# A helical minibinder against the Obg domain

The target is the Obg domain of Obg, a ribosome-associated GTPase, from Corynebacterium urealyticum. The site runs from a strand edge, across a cluster of charged side chains and a glycine-rich loop, to a short helix.

Target sequence: SQFVDRVVLHLKAGDGGNGCNSVRREKFMPLGGPDGGNGGHGGDIVLEVDPQVHTLLDFRFSPHVRAERGNNGAGDDRHGARGKDLTLHVPPGTVVIDEDGEVLADLVSPGQKVIVAQGGFGGLGNASLASKTRKAPGFALLGEPGEQKDVTLELKSM

The starting binder has 82 residues and meets this surface mainly through its third and fourth helices.

Starting sequence: SILDELLESEISIEEFFEKLRNIAEELLEKYIDNPQVKKLFKIYLDFLEEEEERSKEYGSPSRERIVRYFKRILKVMPEILQ

The two are predicted to dock like this:
């Protein structure tokens, strides 16, 4: 087996889900009001200190990490669910370094957690965009992309 | 802006969330007769509640991100006030 004390991860947090553009169908009205729901926020990528993890080796084999996308909104005022966070377990003593060389986190305590990439905001459905003059908007807002960035994980010698 | 001043403040994360809630609630009172404004700021207040809960577990998320969402909501305001 190999001991790995430094690795670069390629992180992609979840994109936000899209808002829905939908119009309610009602029995006696040919054009109902807007009922498009909002998209959910994308999932975050989280690092958690796990004293049973001793090496960064697994990340060498799987350095591309993606969290779950937020679900799209749907008609009937249905909001999309937030995307599931992705938690990666790292050894105590792991230092997280950004692309500029700055330390983002120094992970020492068992169970300590840090968000290293944040998911994108969900979009707004057309029901959230209605007004007096535009009661059934023909548009919805898209979800925003999640953070995409590289981080370096480095085990301290102590 | 008041949101930018908040970002530059050296206040606790608890005060940060409380001040944002107060700003949102003041806007709700200003537009109390507009149900679409109420819906829009309910979205933001729910977001704040969730982020506050998550900050207890993961440490604080970016204050800039939290304010950016408020600004995104505010950019929609002219559309729904028509």
């Amino acid at each position: 087996s190999q001991f790995v004390d430094r690795v670069v991860l390629h992180l992609k947090a979840g994109d936000g889900g899209n808002g829905c553009n939908s119009v309610r169908r009602e029995k006696f009205m040919p054009l109902g009001g807007p009922d498009g729901g909002n998209g959910g926020h994308g999932g975050d990528i989280v690092l958690e200190v796990d004293p049973q993890v001793h090496t960064l080796l697994d990340f060498r084999f799987s350095p591309h990490v993606r969290a779950e996308r937020g679900n799209n909104g749907a008609g009937d005022d249905r909001h999309g669910a937030r995307g599931k966070d992705l938690t990666l377990h790292v050894p105590p003593g792991t230092v997280v370094i950004d692309e500029d060389g700055e330390v983002l986190a120094d992970l020492v305590s068992p169970g300590q957690k840090v968000i290293v990439a944040q998911g994108g905001f969900g979009g707004l459905g057309n029901a959230s965009l209605a007004s007096k003059t535009r009661k059934a908007p023909g548009f919805a807002l898209l979800g925003e992309p999640g953070e995409q960035k590289d981080v370096t994980l480095e085990l301290k010698s102590m | 802006s008041i949101l930018d001043e908040l970002l530059e403040s050296e206040i606790s994360i608890e005060e940060f969330f409380e001040k944002l809630r107060n700003i949102a609630e003041e806007l709700l009172e200003k537009y109390i007769d507009n149900p679409q404004v109420k819906k829009l700021f309910k979205i933001y207040l729910d977001f704040l509640e969730e982020e506050e809960e998550r900050s207890k577990e993961y440490g604080s998320p970016s204050r800039e991100r939290i304010v950016r969402y408020f600004k995104r909501i505010l950019k929609v305001m002219p559309e729904i006030l028509q």

All structures are computed, and each change is judged by how a model rates the predicted interface, with nothing measured. Every mutant is made from, and compared with, the best design so far, called the reference.

## The connecting loop and the flanking helices

P61T scores above the starting design and becomes the reference. The position lies in the binder loop connecting helices 3 and 4. Neither proline nor threonine keeps a lasting contact with the target, so the contacts leave the gain unexplained.

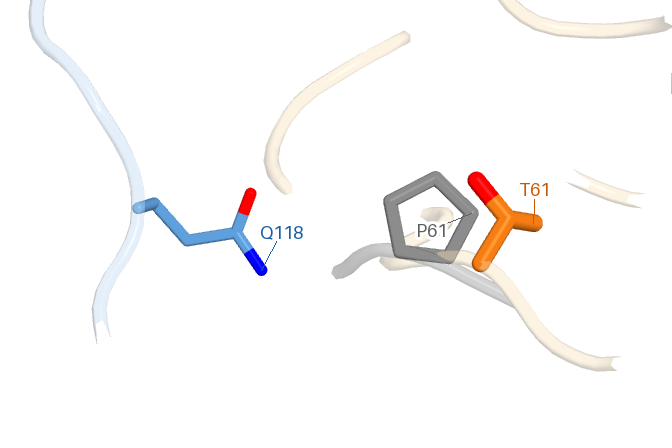
P61T near target Gln118, with the old side chain gray, the new one orange and the target blue. Throughout, dashed lines are the polar contacts of just the one model drawn; a bond that most other predictions lack is treated as absent in the text.

E51R is predicted to weaken binding greatly and is dropped. On helix 3, the binder's Glu51 forms a salt bridge with target Arg82. Arginine pairs with target Asp44 instead and rests against Gln118, but brings a positive charge close to Arg82. The binder's Arg65 also lies near Arg82 in the reference, so crowding of like charges is a plausible cause.

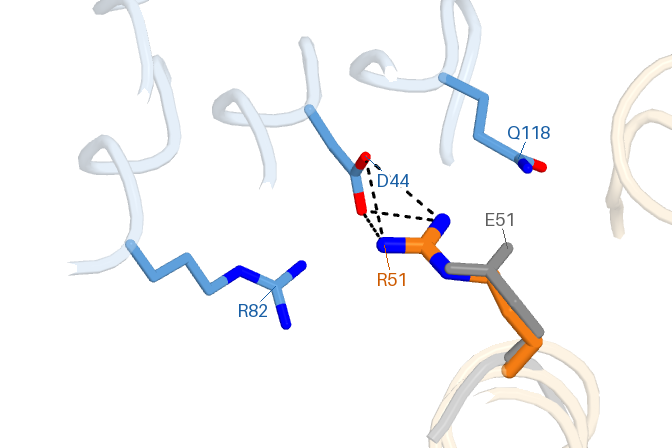
E51R with target Asp44, Arg82 and Gln118, the old binder overlaid on the new pose.

L40S/I80V scores far below the reference. The binder's Ile80, on helix 4, leans on target Leu129, a contact the shorter valine loses. Binder Leu40 only grazes the target, although serine there might destabilize helix 3. Either change could be responsible.

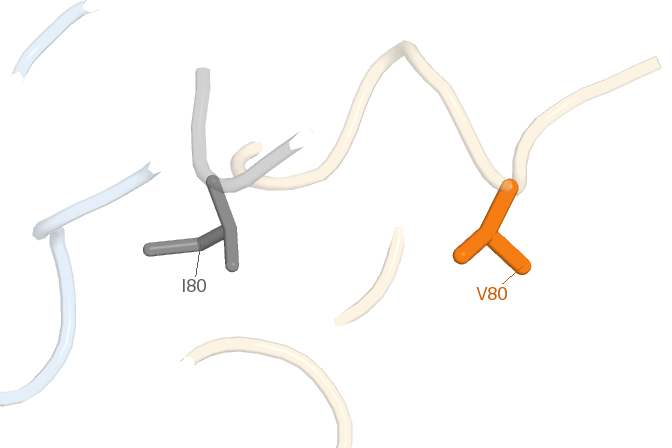
I80V, with the old binder overlaid on the new pose and no target residue near enough to draw.

## The charged cluster and the face of helix 4

For E51R/R65Y the predicted effect is positive, and both changes enter the reference. Binder Arg51 again pairs with target Asp44 and now hydrogen-bonds to Gln118. Binder Tyr65 lies against target Gln118 and Phe121, as the arginine did, and hydrogen-bonds to the Gly119 backbone without placing a charge near Arg82. Since E51R alone scores so poorly, R65Y accounts for the reversal, probably by relieving the crowded positive charge.

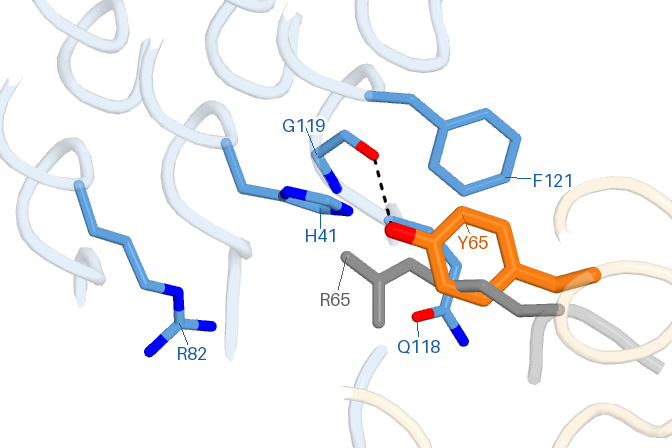
R65Y among target His41, Arg82, Gln118, Gly119 and Phe121.

With I80M, predicted binding is weaker, so isoleucine stays. Methionine, like valine, loses the contact with target Leu129, and the binder's Gln36 trades hydrogen bonds to the target backbone at Ala127 and Ala130 for bonding at Leu129. The shape of isoleucine seems to matter beyond its hydrophobicity.

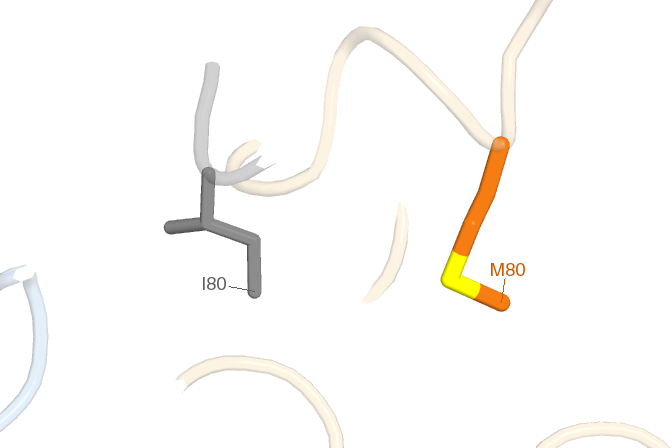
I80M, with the old binder superposed on the new pose and no target residue within drawing range.

The R54K/Y69M mutant is less likely to bind, by the model, and is set aside. Binder Lys54 preserves the salt bridges to target Asp44 and Asp85 but lacks the arginine's contact with Ile115. Binder Met69 still meets target Phe121 but gives up the tyrosine's contact with His41. Reduced packing at either position may explain the decline.

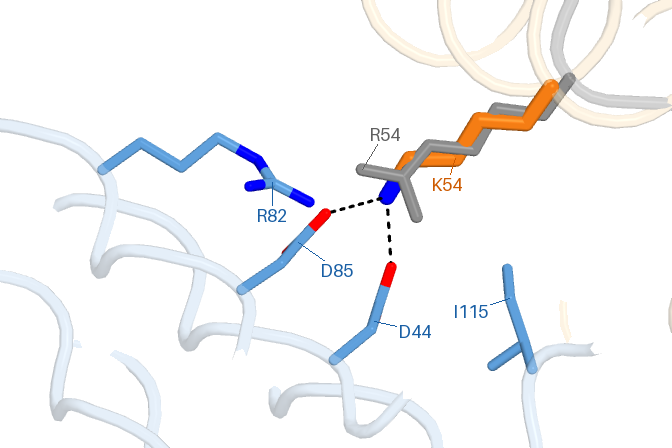
R54K beside target Asp44, Arg82, Asp85 and Ile115.

E79L leaves predicted binding about the same, and the reference stands. The binder's Glu79 forms a salt bridge with target Arg134 and lies against Phe139, whereas leucine merely brushes that region. This ion pair appears dispensable.

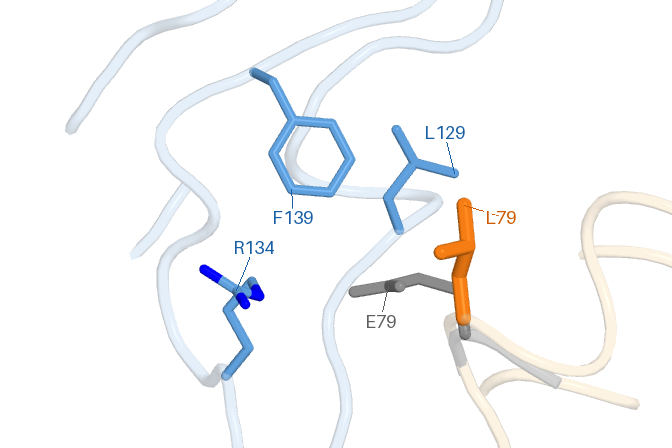
E79L with target Leu129, Arg134 and Phe139.

The predicted effect of E50R/Y65R is strongly negative. Binder position 50 loses its salt bridge to target Arg82, and position 65 leaves target Gln118, Gly119 and Phe121 for Pro145 and Glu147 as the pose shifts. The discarded mutant reunites binder Arg51 and Arg65 and adds another arginine, which fits the idea of excess positive charge.

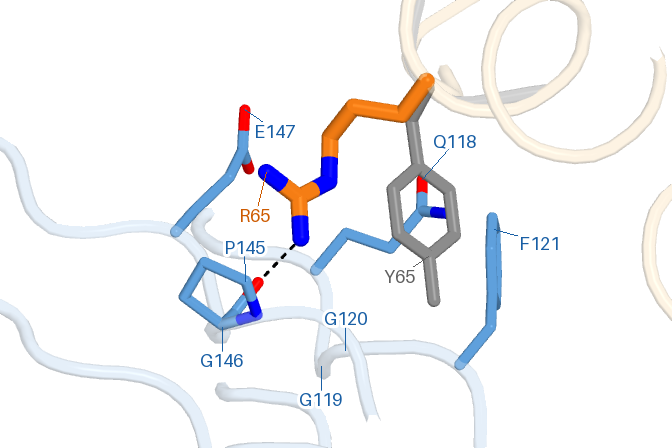
Y65R with target Gln118 to Phe121 and Pro145 to Glu147, the old binder overlaid on the new pose.

## The strand edge and the wider interface

Y58I/G59Q/S60E/E79L is predicted to strengthen binding and becomes the reference. Binder Ile58 covers the same target residues as the tyrosine: Val46, Lys113, Val114 and Ile115. Where binder Gly59 had no stable contact, Gln59 makes backbone-to-backbone hydrogen bonds with target Lys113 and Ile115, much as a neighboring strand would. The binder's Thr61 now reaches target Leu104 and the Ile115 backbone, while its Glu60 and Leu79 hardly engage. As E79L alone is neutral, the loop probably supplies the gain, though no single change can be credited.

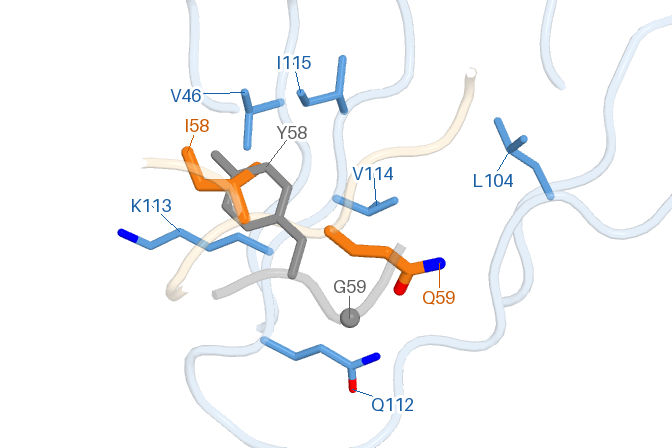
Y58I/G59Q against target Val46, Leu104 and Gln112 to Ile115.

T61G/Q82Y scores below this new reference. Glycine gives up the threonine's hold on target Leu104 and Ile115, and may loosen the loop. At the binder's C-terminus, Tyr82 makes backbone hydrogen bonds with target Ser131, Lys132 and Thr133, which glutamine only skimmed. Added contacts at a chain end evidently do not ensure a better prediction.

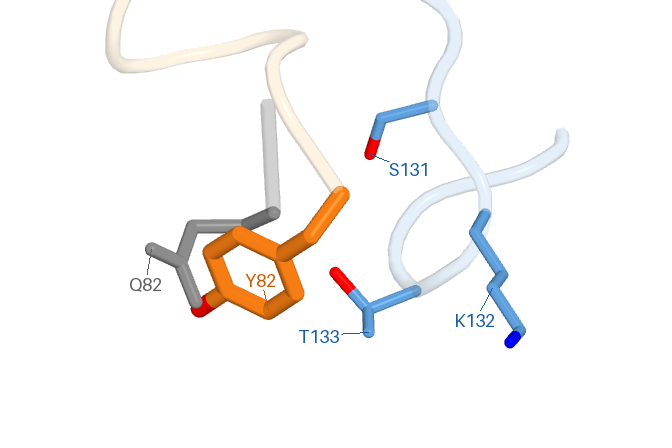
Q82Y alongside target Ser131, Lys132 and Thr133.

Predicted binding is much weaker for L40V/Y65F/R72Y/I80S, and none of it is kept. Binder Phe65 lacks the tyrosine hydroxyl and loses the hydrogen bond to target Gly119. Binder Tyr72 forfeits the arginine's salt bridge to target Glu144, its bond to the Leu142 backbone and its contact with Phe121. Binder Ser80 lets go of target Leu129, although binder Val40 settles against target Leu124. The individual costs cannot be separated.

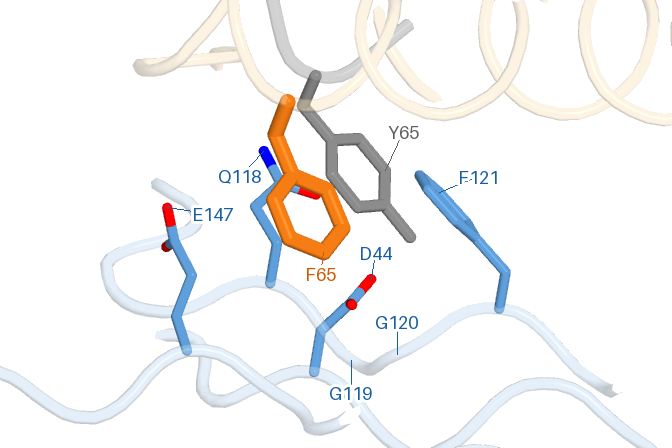
Y65F with target Asp44, Gln118 to Phe121 and Glu147.

Q59I scores about level with the reference, which keeps glutamine. Isoleucine maintains the backbone hydrogen bonds to target Lys113 and Ile115 and the contact with Val114. Pairing through the main chain plausibly explains why such different side chains both serve.

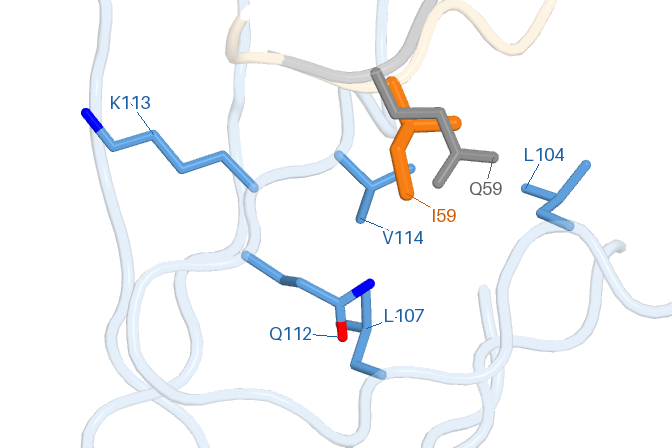
Q59I near target Leu104, Leu107 and Gln112 to Val114.

By the model, R51E/Q59G is far less likely to bind, so neither reversion is adopted. Binder Glu51 regains target Arg82 at the expense of Asp44 and Gln118. Binder Gly59 loses the strand pairing, and neighboring Ile58 comes away from target Val46, Lys113 and Val114. A more flexible loop is a likely contributor, though the charge reversal may also count.

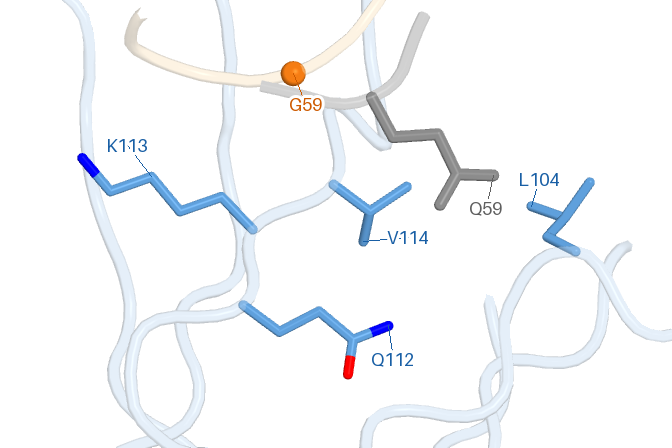
Q59G beside target Leu104 and Gln112 to Val114.

K39Y/Q59L/E60S/Y65Q has a large negative predicted effect. Binder Tyr39 rests on target Ser128 but loses the lysine's hydrogen bond to the Ala127 backbone. In the binder loop, Leu59 no longer pairs with the strand, and position 60 remains marginal. Binder Gln65 hydrogen-bonds to target Gln118 and Gly119, while binder Arg51 loses its bond to Gln118. The lost pairing and the missing aromatic ring at position 65 may both contribute.

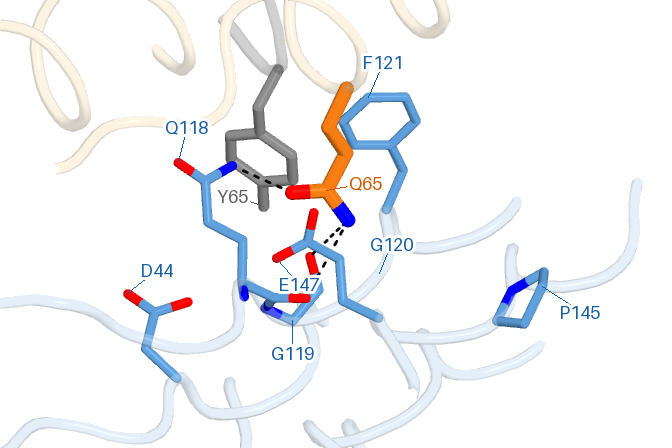
Y65Q among target Asp44, Gln118 to Phe121, Pro145 and Glu147.

## The whole interface

The best design carries E51R/Y58I/G59Q/S60E/P61T/R65Y/E79L. It scores far above the starting design, and its interface is predicted with confidence.

Final sequence: SILDELLESEISIEEFFEKLRNIAEELLEKYIDNPQVKKLFKIYLDFLEEREERSKEIQETSREYIVRYFKRILKVMPLILQ

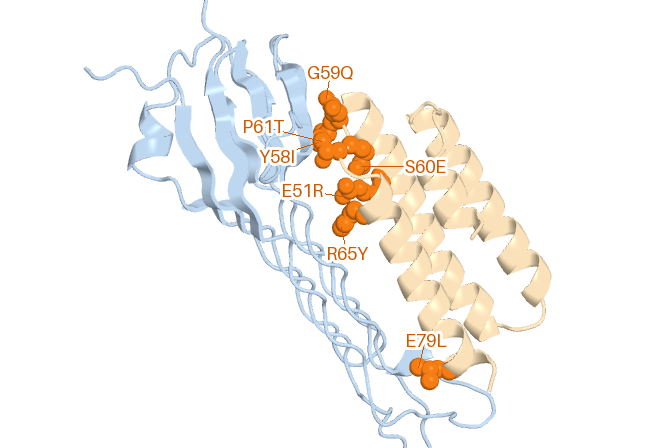
The final complex, with the target pale blue, the binder pale orange and side chains that differ from the start as orange spheres.

The predictions favor a binder loop that pairs with the target backbone at Lys113 and Ile115, with hydrophobic Ile58, glutamine or isoleucine at 59, and Thr61. At the charged cluster they favor mixed charges: binder Glu50 facing target Arg82, and binder Arg51 and Arg54 facing the target's aspartates. Arg51 does well alongside Tyr65, which offers target Phe121 a ring and Gly119 a hydroxyl. Further along helix 4, the favored design retains Tyr69 against target His41 and Phe121, Arg72 against target Glu144, and Ile80 against target Leu129, while position 79 accepts glutamate or leucine.

The predictions disfavor arginine at both binder positions 51 and 65, and replacement of Ile80. Mutants with several changes also caution against glycine at 59 or 61 and against losing the strand pairing.